Interviewer: How does a binder cover a largely helical surface where oily side chains lie among charged and polar ones? That is the problem posed by this sporulation initiation factor Spo0A C-terminal domain-containing protein from Bacillota.

The target sequence is: MFCILSNRKTYRKIARENNVSVAEVKADMQSAIDYAYQNAPNDGITKAYQNRVPCNGEIPTVDEFLDYAKSKLKK

The starting nanobody is: QVQLQESGGGLVQAGGSLRLSCAASGSISRIGLLGWYRQAPGKQRELVAVIVLAFPLYADSVKGRFTISRDNAKNTVYLQMDSLRPEDTAVYYCNAEEFDGGIEDYWGQGTQVTVSS

This is the structural model for those sequences.
Amino acid sequence: MFCILSNRKTYRKIARENNVSVAEVKADMQSAIDYAYQNAPNDGITKAYQNRVPCNGEIPTVDEFLDYAKSKLKK
Amino acid sequence: QVQLQESGGGLVQAGGSLRLSCAASGSISRIGLLGWYRQAPGKQRELVAVIVLAFPLYADSVKGRFTISRDNAKNTVYLQMDSLRPEDTAVYYCNAEEFDGGIEDYWGQGTQVTVSS
Repeated sequence: MFCILSNRKTYRKIARENNVSVAEVKADMQSAIDYAYQNAPNDGITKAYQNRVPCNGEIPTVDEFLDYAKSKLKK
Repeated sequence: QVQLQESGGGLVQAGGSLRLSCAASGSISRIGLLGWYRQAPGKQRELVAVIVLAFPLYADSVKGRFTISRDNAKNTVYLQMDSLRPEDTAVYYCNAEEFDGGIEDYWGQGTQVTVSS
């Protein structure tokens, strides 16, 4: 429960600091993820590394990518 | 290809502050995670702070004391370390990871932080 709320608070802080909406912050971050995944080499080695980031689709959402980053911090 | 260079380490008394810098050069457009690891003698290297594009995340051991930030104009990531404790003594490494799960991991050479009691 608090994990979802803490992301929201951080998104709001970023939005205020950049004079944009939270939706714009998330859209900008998602666009960077989309671009990187769409322009990666289409081979088995690259696909194996991409699969390290858990996601429900072919490209992770911003929040899925943040979950990946958080998992690195638990170690 | 990305090259990382840390600076700002040194000796400081407990309760003091240091600001580490990590200057990045090269093509950083594919970098999704920029962060700081630390390694104390005889310990495993641990991630203490990471910024995912503009979103900062922290290990519990440093929350409220350390602040990671990014200056895109200078291609530089900072770690502001306040309320330092002797257990923060370590070599601090800057690390960059590409969006696609780390085919290319980039590391700096490390900077020593020593906190005296």

Designer: It has to bury nonpolar surface without stranding charges away from water, mainly using its three CDR loops. Numbering runs sequentially along each chain, without an antibody scheme. All structures and binding effects here are computed rather than measured, and could be mistaken. Each step modifies the working design, the best so far.

Interviewer: Do Leu53Ala and Ala59Ser in CDR2 make the nanobody bind better?

Designer: No, predicted binding falls sharply. Leu53 rests against target Met29 and Ala32, whereas alanine reaches only Met29. Position 59 grazes target Leu73 either way. Lost nonpolar packing is a plausible cause, though the substitutions are not separated.

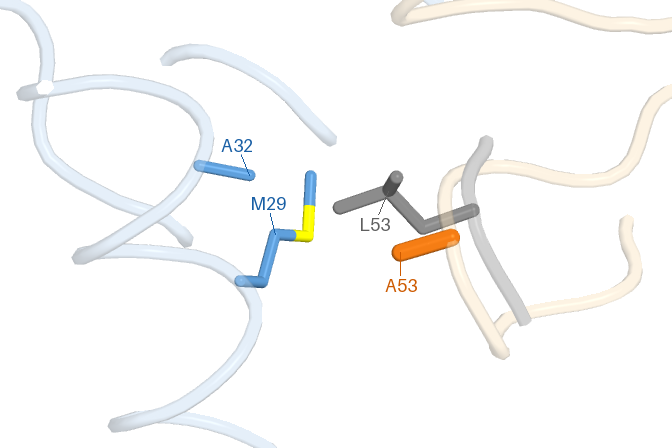
Leu53Ala beside target Met29 and Ala32, with the old side chain gray, the new one orange and target residues blue. Each close-up shows one of several predicted models, with close polar atoms joined by dashes; the text follows the consensus of the predictions, so the two can differ.

Interviewer: With Val52Tyr, Ala54Phe and Phe55Thr, is binding stronger or weaker?

Designer: Much weaker, by prediction, with no reliable binding geometry. Originally, Val52 meets target Phe65 and Leu66, Ala54 meets Ile14, and Phe55 lies against Asn7, Thr10, Tyr11, Ile14 and Leu66. The new rings may crowd CDR2, but no single substitution can be blamed.

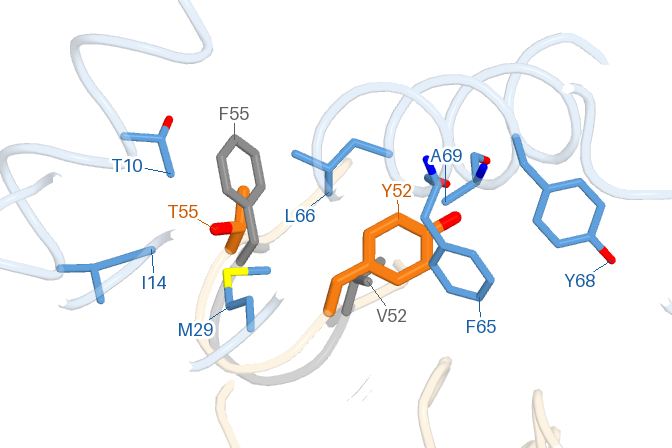
Phe55Thr and Val52Tyr laid onto the earlier pose, near target Thr10, Ile14, Phe65 and Leu66.

Interviewer: Is Phe99Leu in CDR3 likely to hurt the interaction?

Designer: Yes, it likely hurts badly. Phe99 sits against a nonpolar patch of target Ala32, Ile33, Ala36 and Phe65, and the leucine variant has no dependable pose. Leucine is also oily, so the ring's size and flatness probably matter.

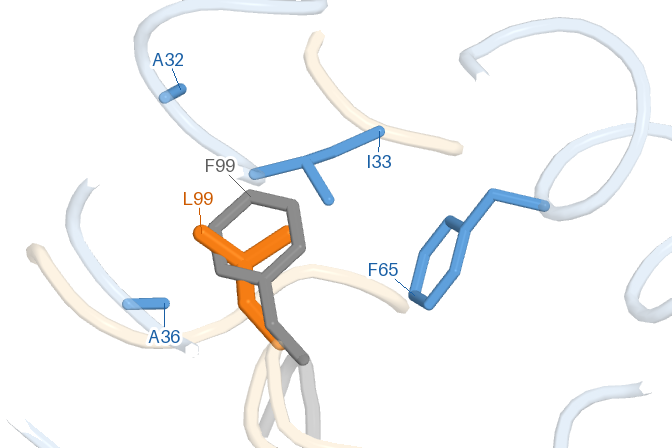
Phe99Leu with target Ala32, Ile33, Ala36 and Phe65.

Interviewer: Does Asp100Arg improve binding?

Designer: No, it is predicted to bind worse. Arginine lies along target Tyr37, Ala40 and Gln50, but Asp100's backbone hydrogen bond to Gln50 disappears. CDR2 also loses touch with target Asn7, Ile14 and Ala32, suggesting that the longer side chain disturbs the wider fit.

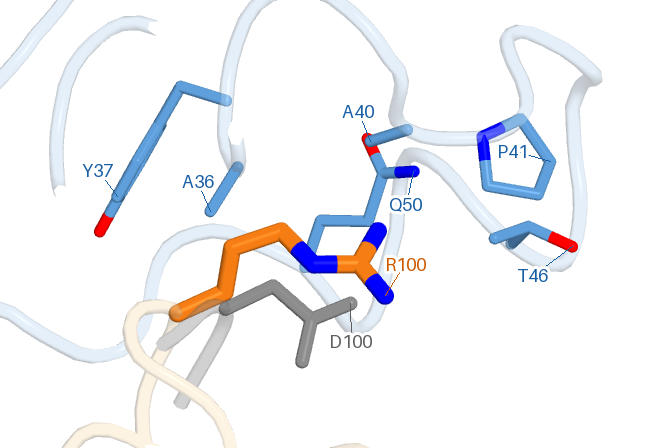
Asp100Arg near target Tyr37, Ala40 and Gln50.

Interviewer: Phe99Glu with Asp100Glu: stronger or weaker?

Designer: Far weaker in the prediction, and the placement becomes uncertain. Glu100 keeps its predecessor's charge, while Glu99 brings a carboxylate to a nonpolar patch. Stripping water from that charge would be costly, although both substitutions could contribute.

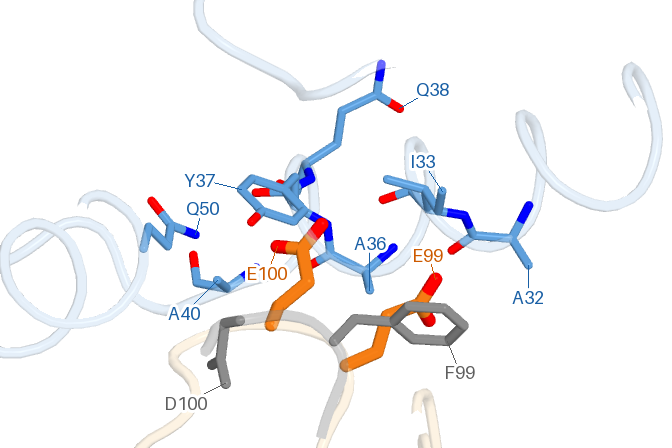
Phe99Glu and Asp100Glu laid onto the earlier pose, near target Ile33, Ala36 and Gln50.

Interviewer: Would Ala54Ile, Pro56Asn and Asp100Thr do harm?

Designer: Yes, they probably weaken binding. Ile54 adds target Met29 to its Ile14 contact, and Thr100 keeps the Gln50 backbone bond while touching Ala36 and Tyr37. However, Asn56 loses proline's contact with target Thr10, and neighboring CDR2 contacts reshuffle. Giving up proline's rigidity might offset the added packing.

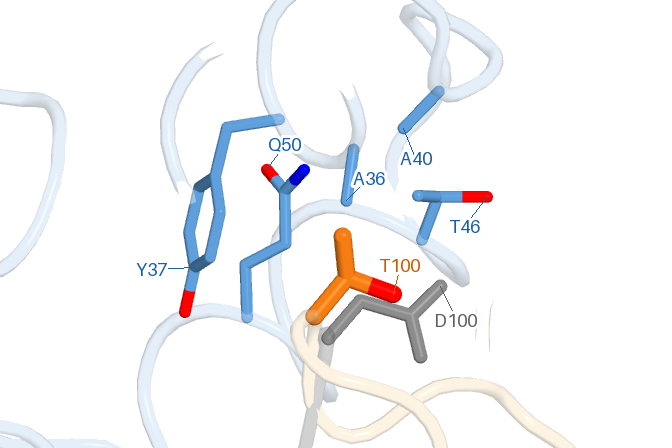
Asp100Thr beside target Ala36, Tyr37 and Gln50.

Interviewer: Does Val50Met help the nanobody bind?

Designer: No, computed binding drops steeply, leaving no clear pose. Val50 only brushes target Leu73, so its contacts explain little. Perhaps a compact, branched side chain supports the base of CDR2.

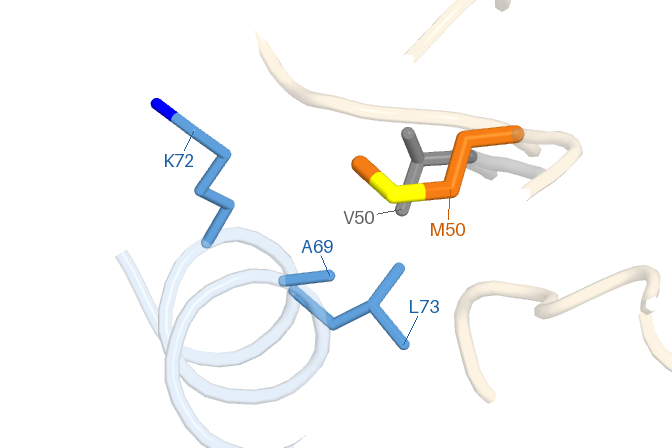
Val50Met near target Ala69, Lys72 and Leu73.

Interviewer: Is binding stronger or weaker with Val50Leu and Phe99Thr?

Designer: It is expected to be much weaker, without a trustworthy pose. Position 50 again grows, and small, polar threonine can hardly cover the patch beneath Phe99. Either could be responsible.

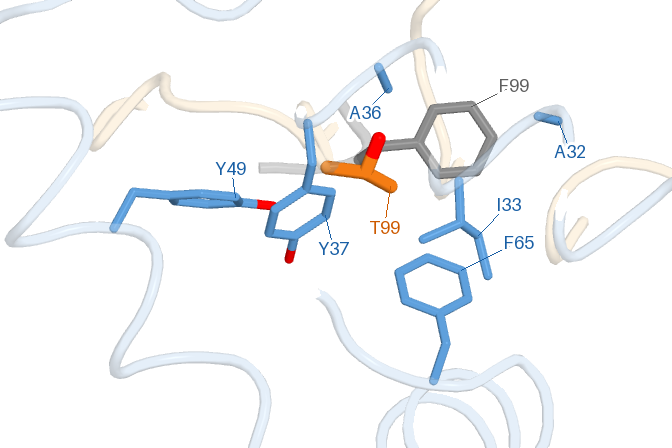
Phe99Thr near target Ala32, Ile33, Ala36 and Phe65.

Interviewer: Is Leu33Glu in CDR1 likely to hurt?

Designer: Yes, the predicted loss is large, and no convincing complex emerges. Leu33 nestles against target Phe65, Ala69 and Lys72. Glutamate could in principle pair with that lysine, but the surroundings appear to need hydrocarbon more than charge.

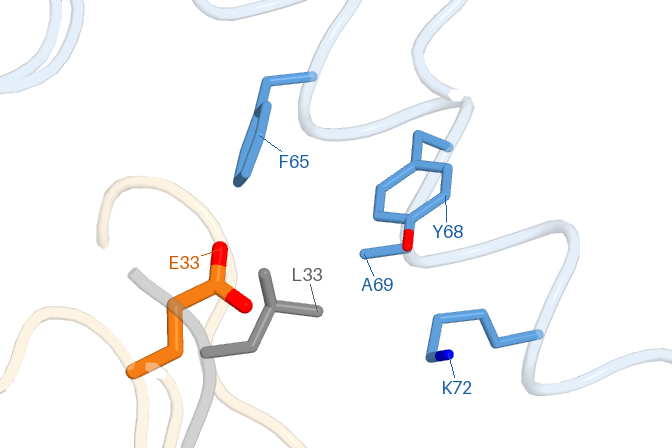
Leu33Glu laid onto the earlier pose, beside target Phe65, Ala69 and Lys72.

Interviewer: Does Phe99Arg raise affinity?

Designer: No, modelled affinity falls greatly and the pose is unresolved. Arginine has length and a flat end, but its charge probably suits the nonpolar patch around target Ile33 and Phe65 poorly.

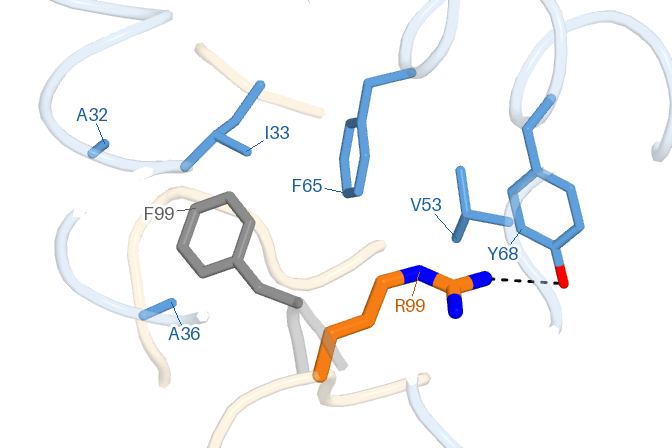
Phe99Arg near target Ile33, Ala36, Phe65 and Tyr68.

Interviewer: Which word fits Arg30Leu with Leu33Tyr, stronger or weaker?

Designer: Weaker, by a wide predicted margin, with no settled placement. Leucine cannot supply Arg30's hydrogen bond to the backbone of target Ala36, and tyrosine may be too bulky for Leu33's space. Their effects are not separable here.

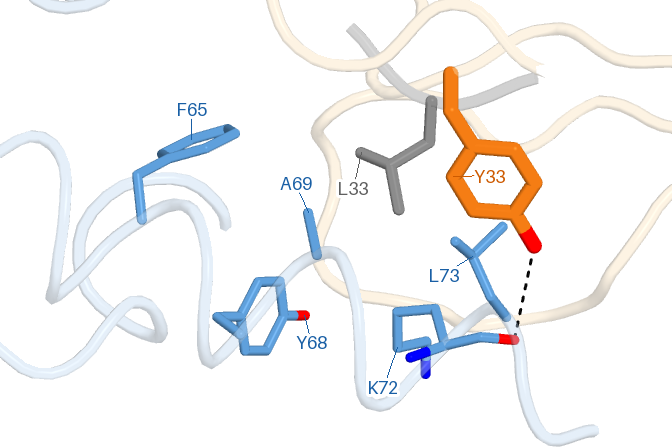
Leu33Tyr among target Phe65, Tyr68, Ala69 and Lys72.

Interviewer: Would Arg30Leu, Ala54Trp and Phe99Gln damage the interaction?

Designer: Yes, they likely weaken it. Leu30 loses the hydrogen bond, Trp54 merely skims target Ile14, and Gln99 retains only Phe65 from the ring's patch. Binder Ile31 now meets target Ile33, Ala36 and Tyr37, but CDR2 sheds contacts, so the compensation seems incomplete.

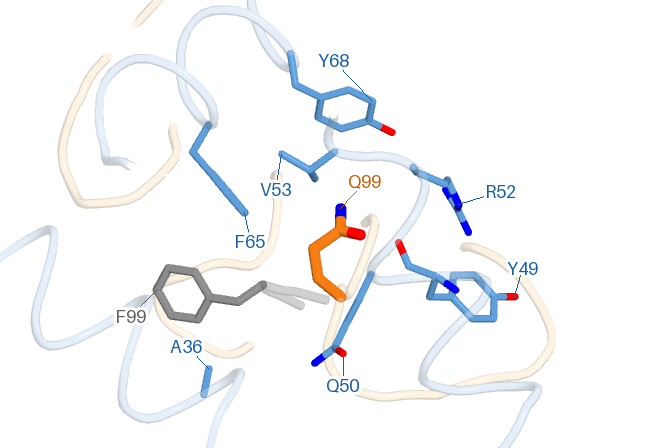
Phe99Gln near target Ala36, Phe65 and Tyr68.

Interviewer: Do Phe55Trp and Ile103Glu give better binding?

Designer: No, predicted binding is far worse, and the pose cannot be trusted. Tryptophan may crowd the surface around target Thr10 and Leu66, while glutamate puts a charge where Ile103 lies against target Thr46 and Tyr49. Both explanations remain open.

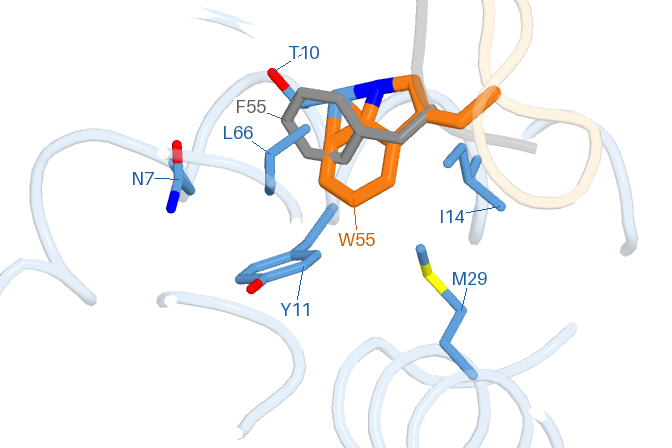
Phe55Trp near target Thr10, Tyr11, Ile14 and Leu66.

Interviewer: Stronger or weaker with Glu98Leu, Asp100Ser and Glu104Ser?

Designer: Stronger, by prediction, so all three enter the working design. Neither glutamate had a consistent target partner. Now Ser104 sits against target Tyr49, Leu98 brushes it, and Ser100 makes only light contacts, without the Gln50 bond. The pose shifts: binder Arg30 forms a salt bridge with target Asp28, and both Arg30 and Ile31 meet Ala32, while CDR2 loses some packing. Removing acidic groups from CDR3 may permit this arrangement, but the credit is shared.

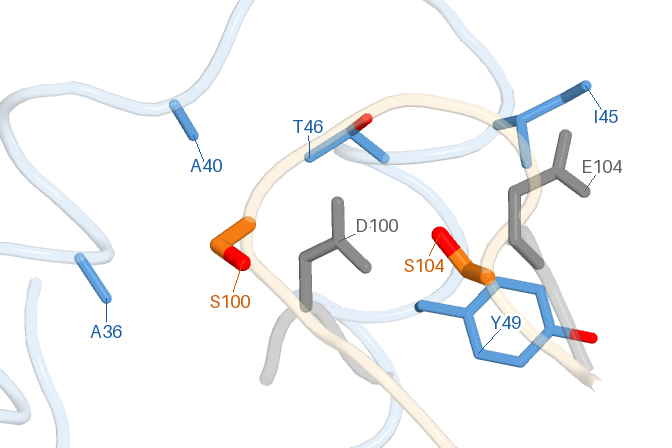
Asp100Ser and Glu104Ser near target Ala36, Thr46 and Tyr49, with the old binder laid onto the new pose.

Interviewer: Is Ser100Arg likely to hurt this design?

Designer: Yes, severely, according to the prediction, which finds no reliable pose. Serine lightly touches target Ala36, Ala40, Pro41 and Thr46. A long, charged side chain may be hard to accommodate with the loop arranged this way.

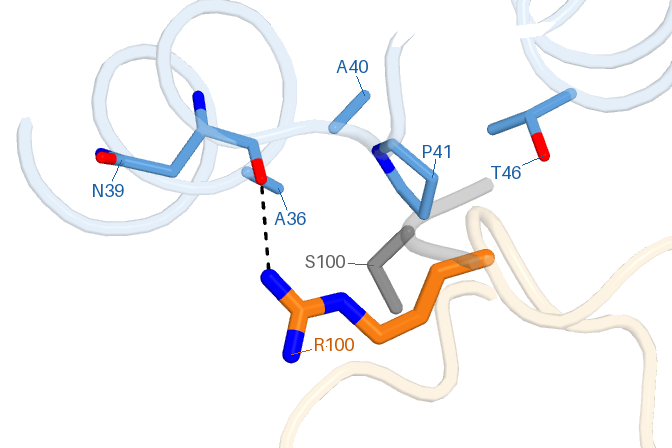
Ser100Arg near target Ala36, Ala40, Pro41 and Thr46.

Interviewer: Does Phe55Ala make it bind better?

Designer: Yes, predicted binding goes up, and Ala55 is carried forward. In the shifted pose, Phe55 contacts target Asn7, Thr10, Tyr11, Met29 and Leu66, whereas alanine just grazes Thr10, Ile14 and Leu66. The contacts do not explain the gain. Possibly the ring fits with some strain, which alanine relieves.

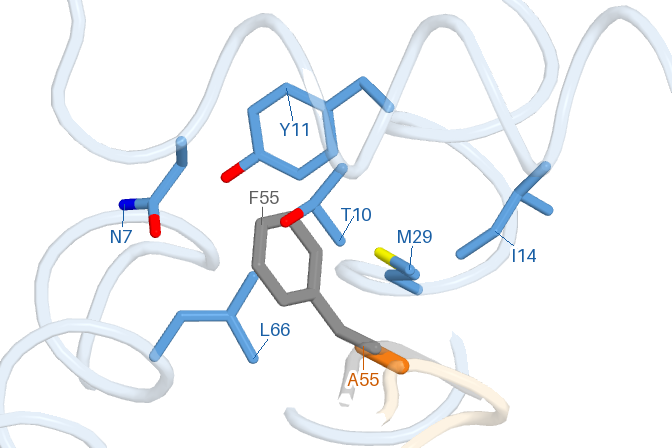
Phe55Ala near target Thr10, Ile14, Met29 and Leu66.

Interviewer: What about Tyr58Gly with Leu98Asn, stronger or weaker?

Designer: Neither; predicted binding is about equal, and the working design stays. Before and after, position 58 only brushes target Leu73 and position 98 only brushes Tyr49. Binder Leu33 loses contact with target Lys72, but the substituted positions appear peripheral.

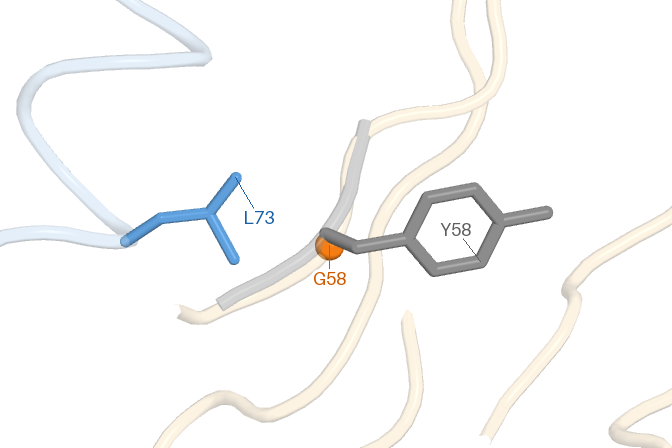
Tyr58Gly beside target Leu73.

Interviewer: Are Tyr58Leu, Phe99Asp and Ser100Arg likely to be harmful?

Designer: Yes, binding probably weakens. Phe99 by now lies against target Tyr49, Gln50, Val53, Phe65 and Tyr68, with a backbone hydrogen bond to Gln50. Aspartate holds none of these steadily, while Leu58 and Arg100 touch the target only lightly. Losing the ring is a plausible cause, though not an isolated one.

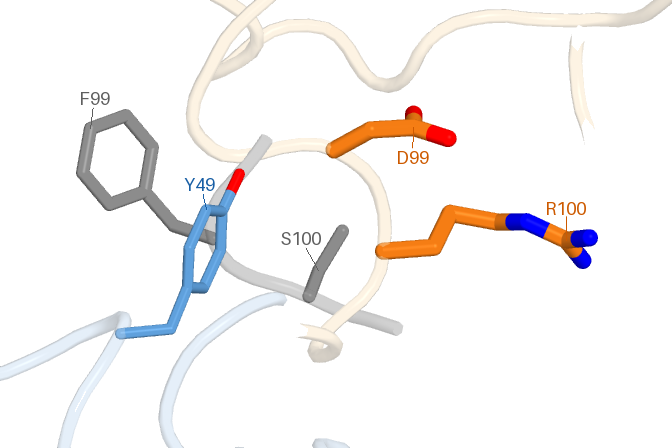
Phe99Asp and Ser100Arg near target Tyr49, with the old binder laid onto the new pose.

Interviewer: Do Ser100Arg and Gly102Pro improve binding?

Designer: Yes, binding is predicted to rise, and both are kept. Gly102 only skims target Ile45 and Thr46, whereas Pro102's backbone hydrogen bonds to Tyr49. Binder Asp105 gains a salt bridge with target Arg52, although Phe99 loses its Tyr49 contact and Gln50 bond. Arg100 just brushes target Thr46 and Tyr49. Proline may restrict the loop to a shape that accommodates arginine. Still, proline is never tried alone, and the earlier lone Ser100Arg variant still had Phe55.

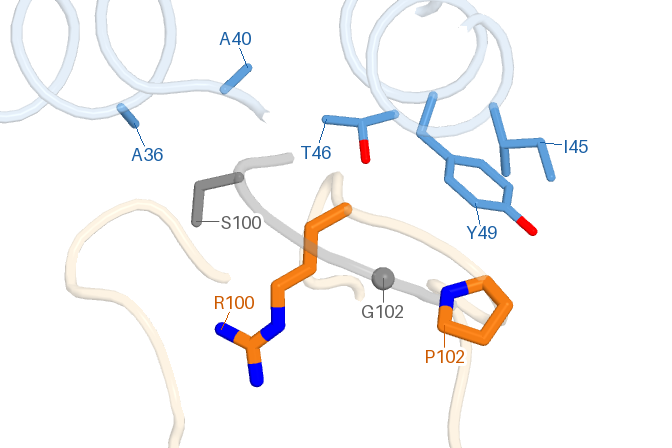
Gly102Pro and Ser100Arg near target Ile45, Thr46 and Tyr49.

Interviewer: Which design comes out best overall?

Designer: That one, carrying Phe55Ala, Glu98Leu, Asp100Arg, Gly102Pro and Glu104Ser. It is predicted to bind far better than the starting nanobody, with a confidently modelled interface.

Its sequence is: QVQLQESGGGLVQAGGSLRLSCAASGSISRIGLLGWYRQAPGKQRELVAVIVLAAPLYADSVKGRFTISRDNAKNTVYLQMDSLRPEDTAVYYCNAELFRGPISDYWGQGTQVTVSS

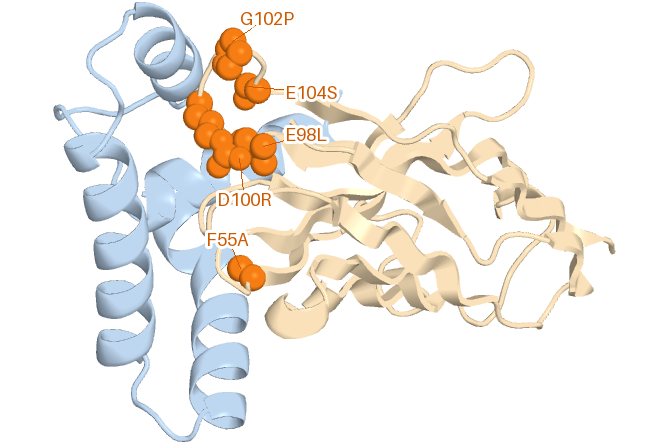
The final complex, with the target pale blue, the binder pale orange and side chains that differ from the start as orange spheres.

Interviewer: What does this target want from a binder?

Designer: The predictions favor a nonpolar center around target Phe65, met by binder Ile31, Leu33, Val52 and Phe99. Position 99 appears to need its ring, which also covers target Val53 and Tyr68, and position 33 suits a medium-sized aliphatic side chain. Binder Leu53 extends the packing to target Met29 and Ile33, while Leu47 and Leu57 cover the stretch from target Ala69 to Leu73.

Around that center, they favor charges with partners: binder Arg30 with target Asp28, binder Glu97 with target Arg52 and Lys72, and binder Asp105 with Arg52. The CDR3 backbone at Gly101 and Pro102 hydrogen bonds to target Thr46 and Tyr49, with small Ser104 alongside.

They disfavor charge at binder positions 33 and 99, enlarging Val50, and probably unpartnered acids in CDR3. In the shifted pose, alanine is preferred to phenylalanine at 55, and arginine at 100 is favored only in the company of Pro102 and Ala55.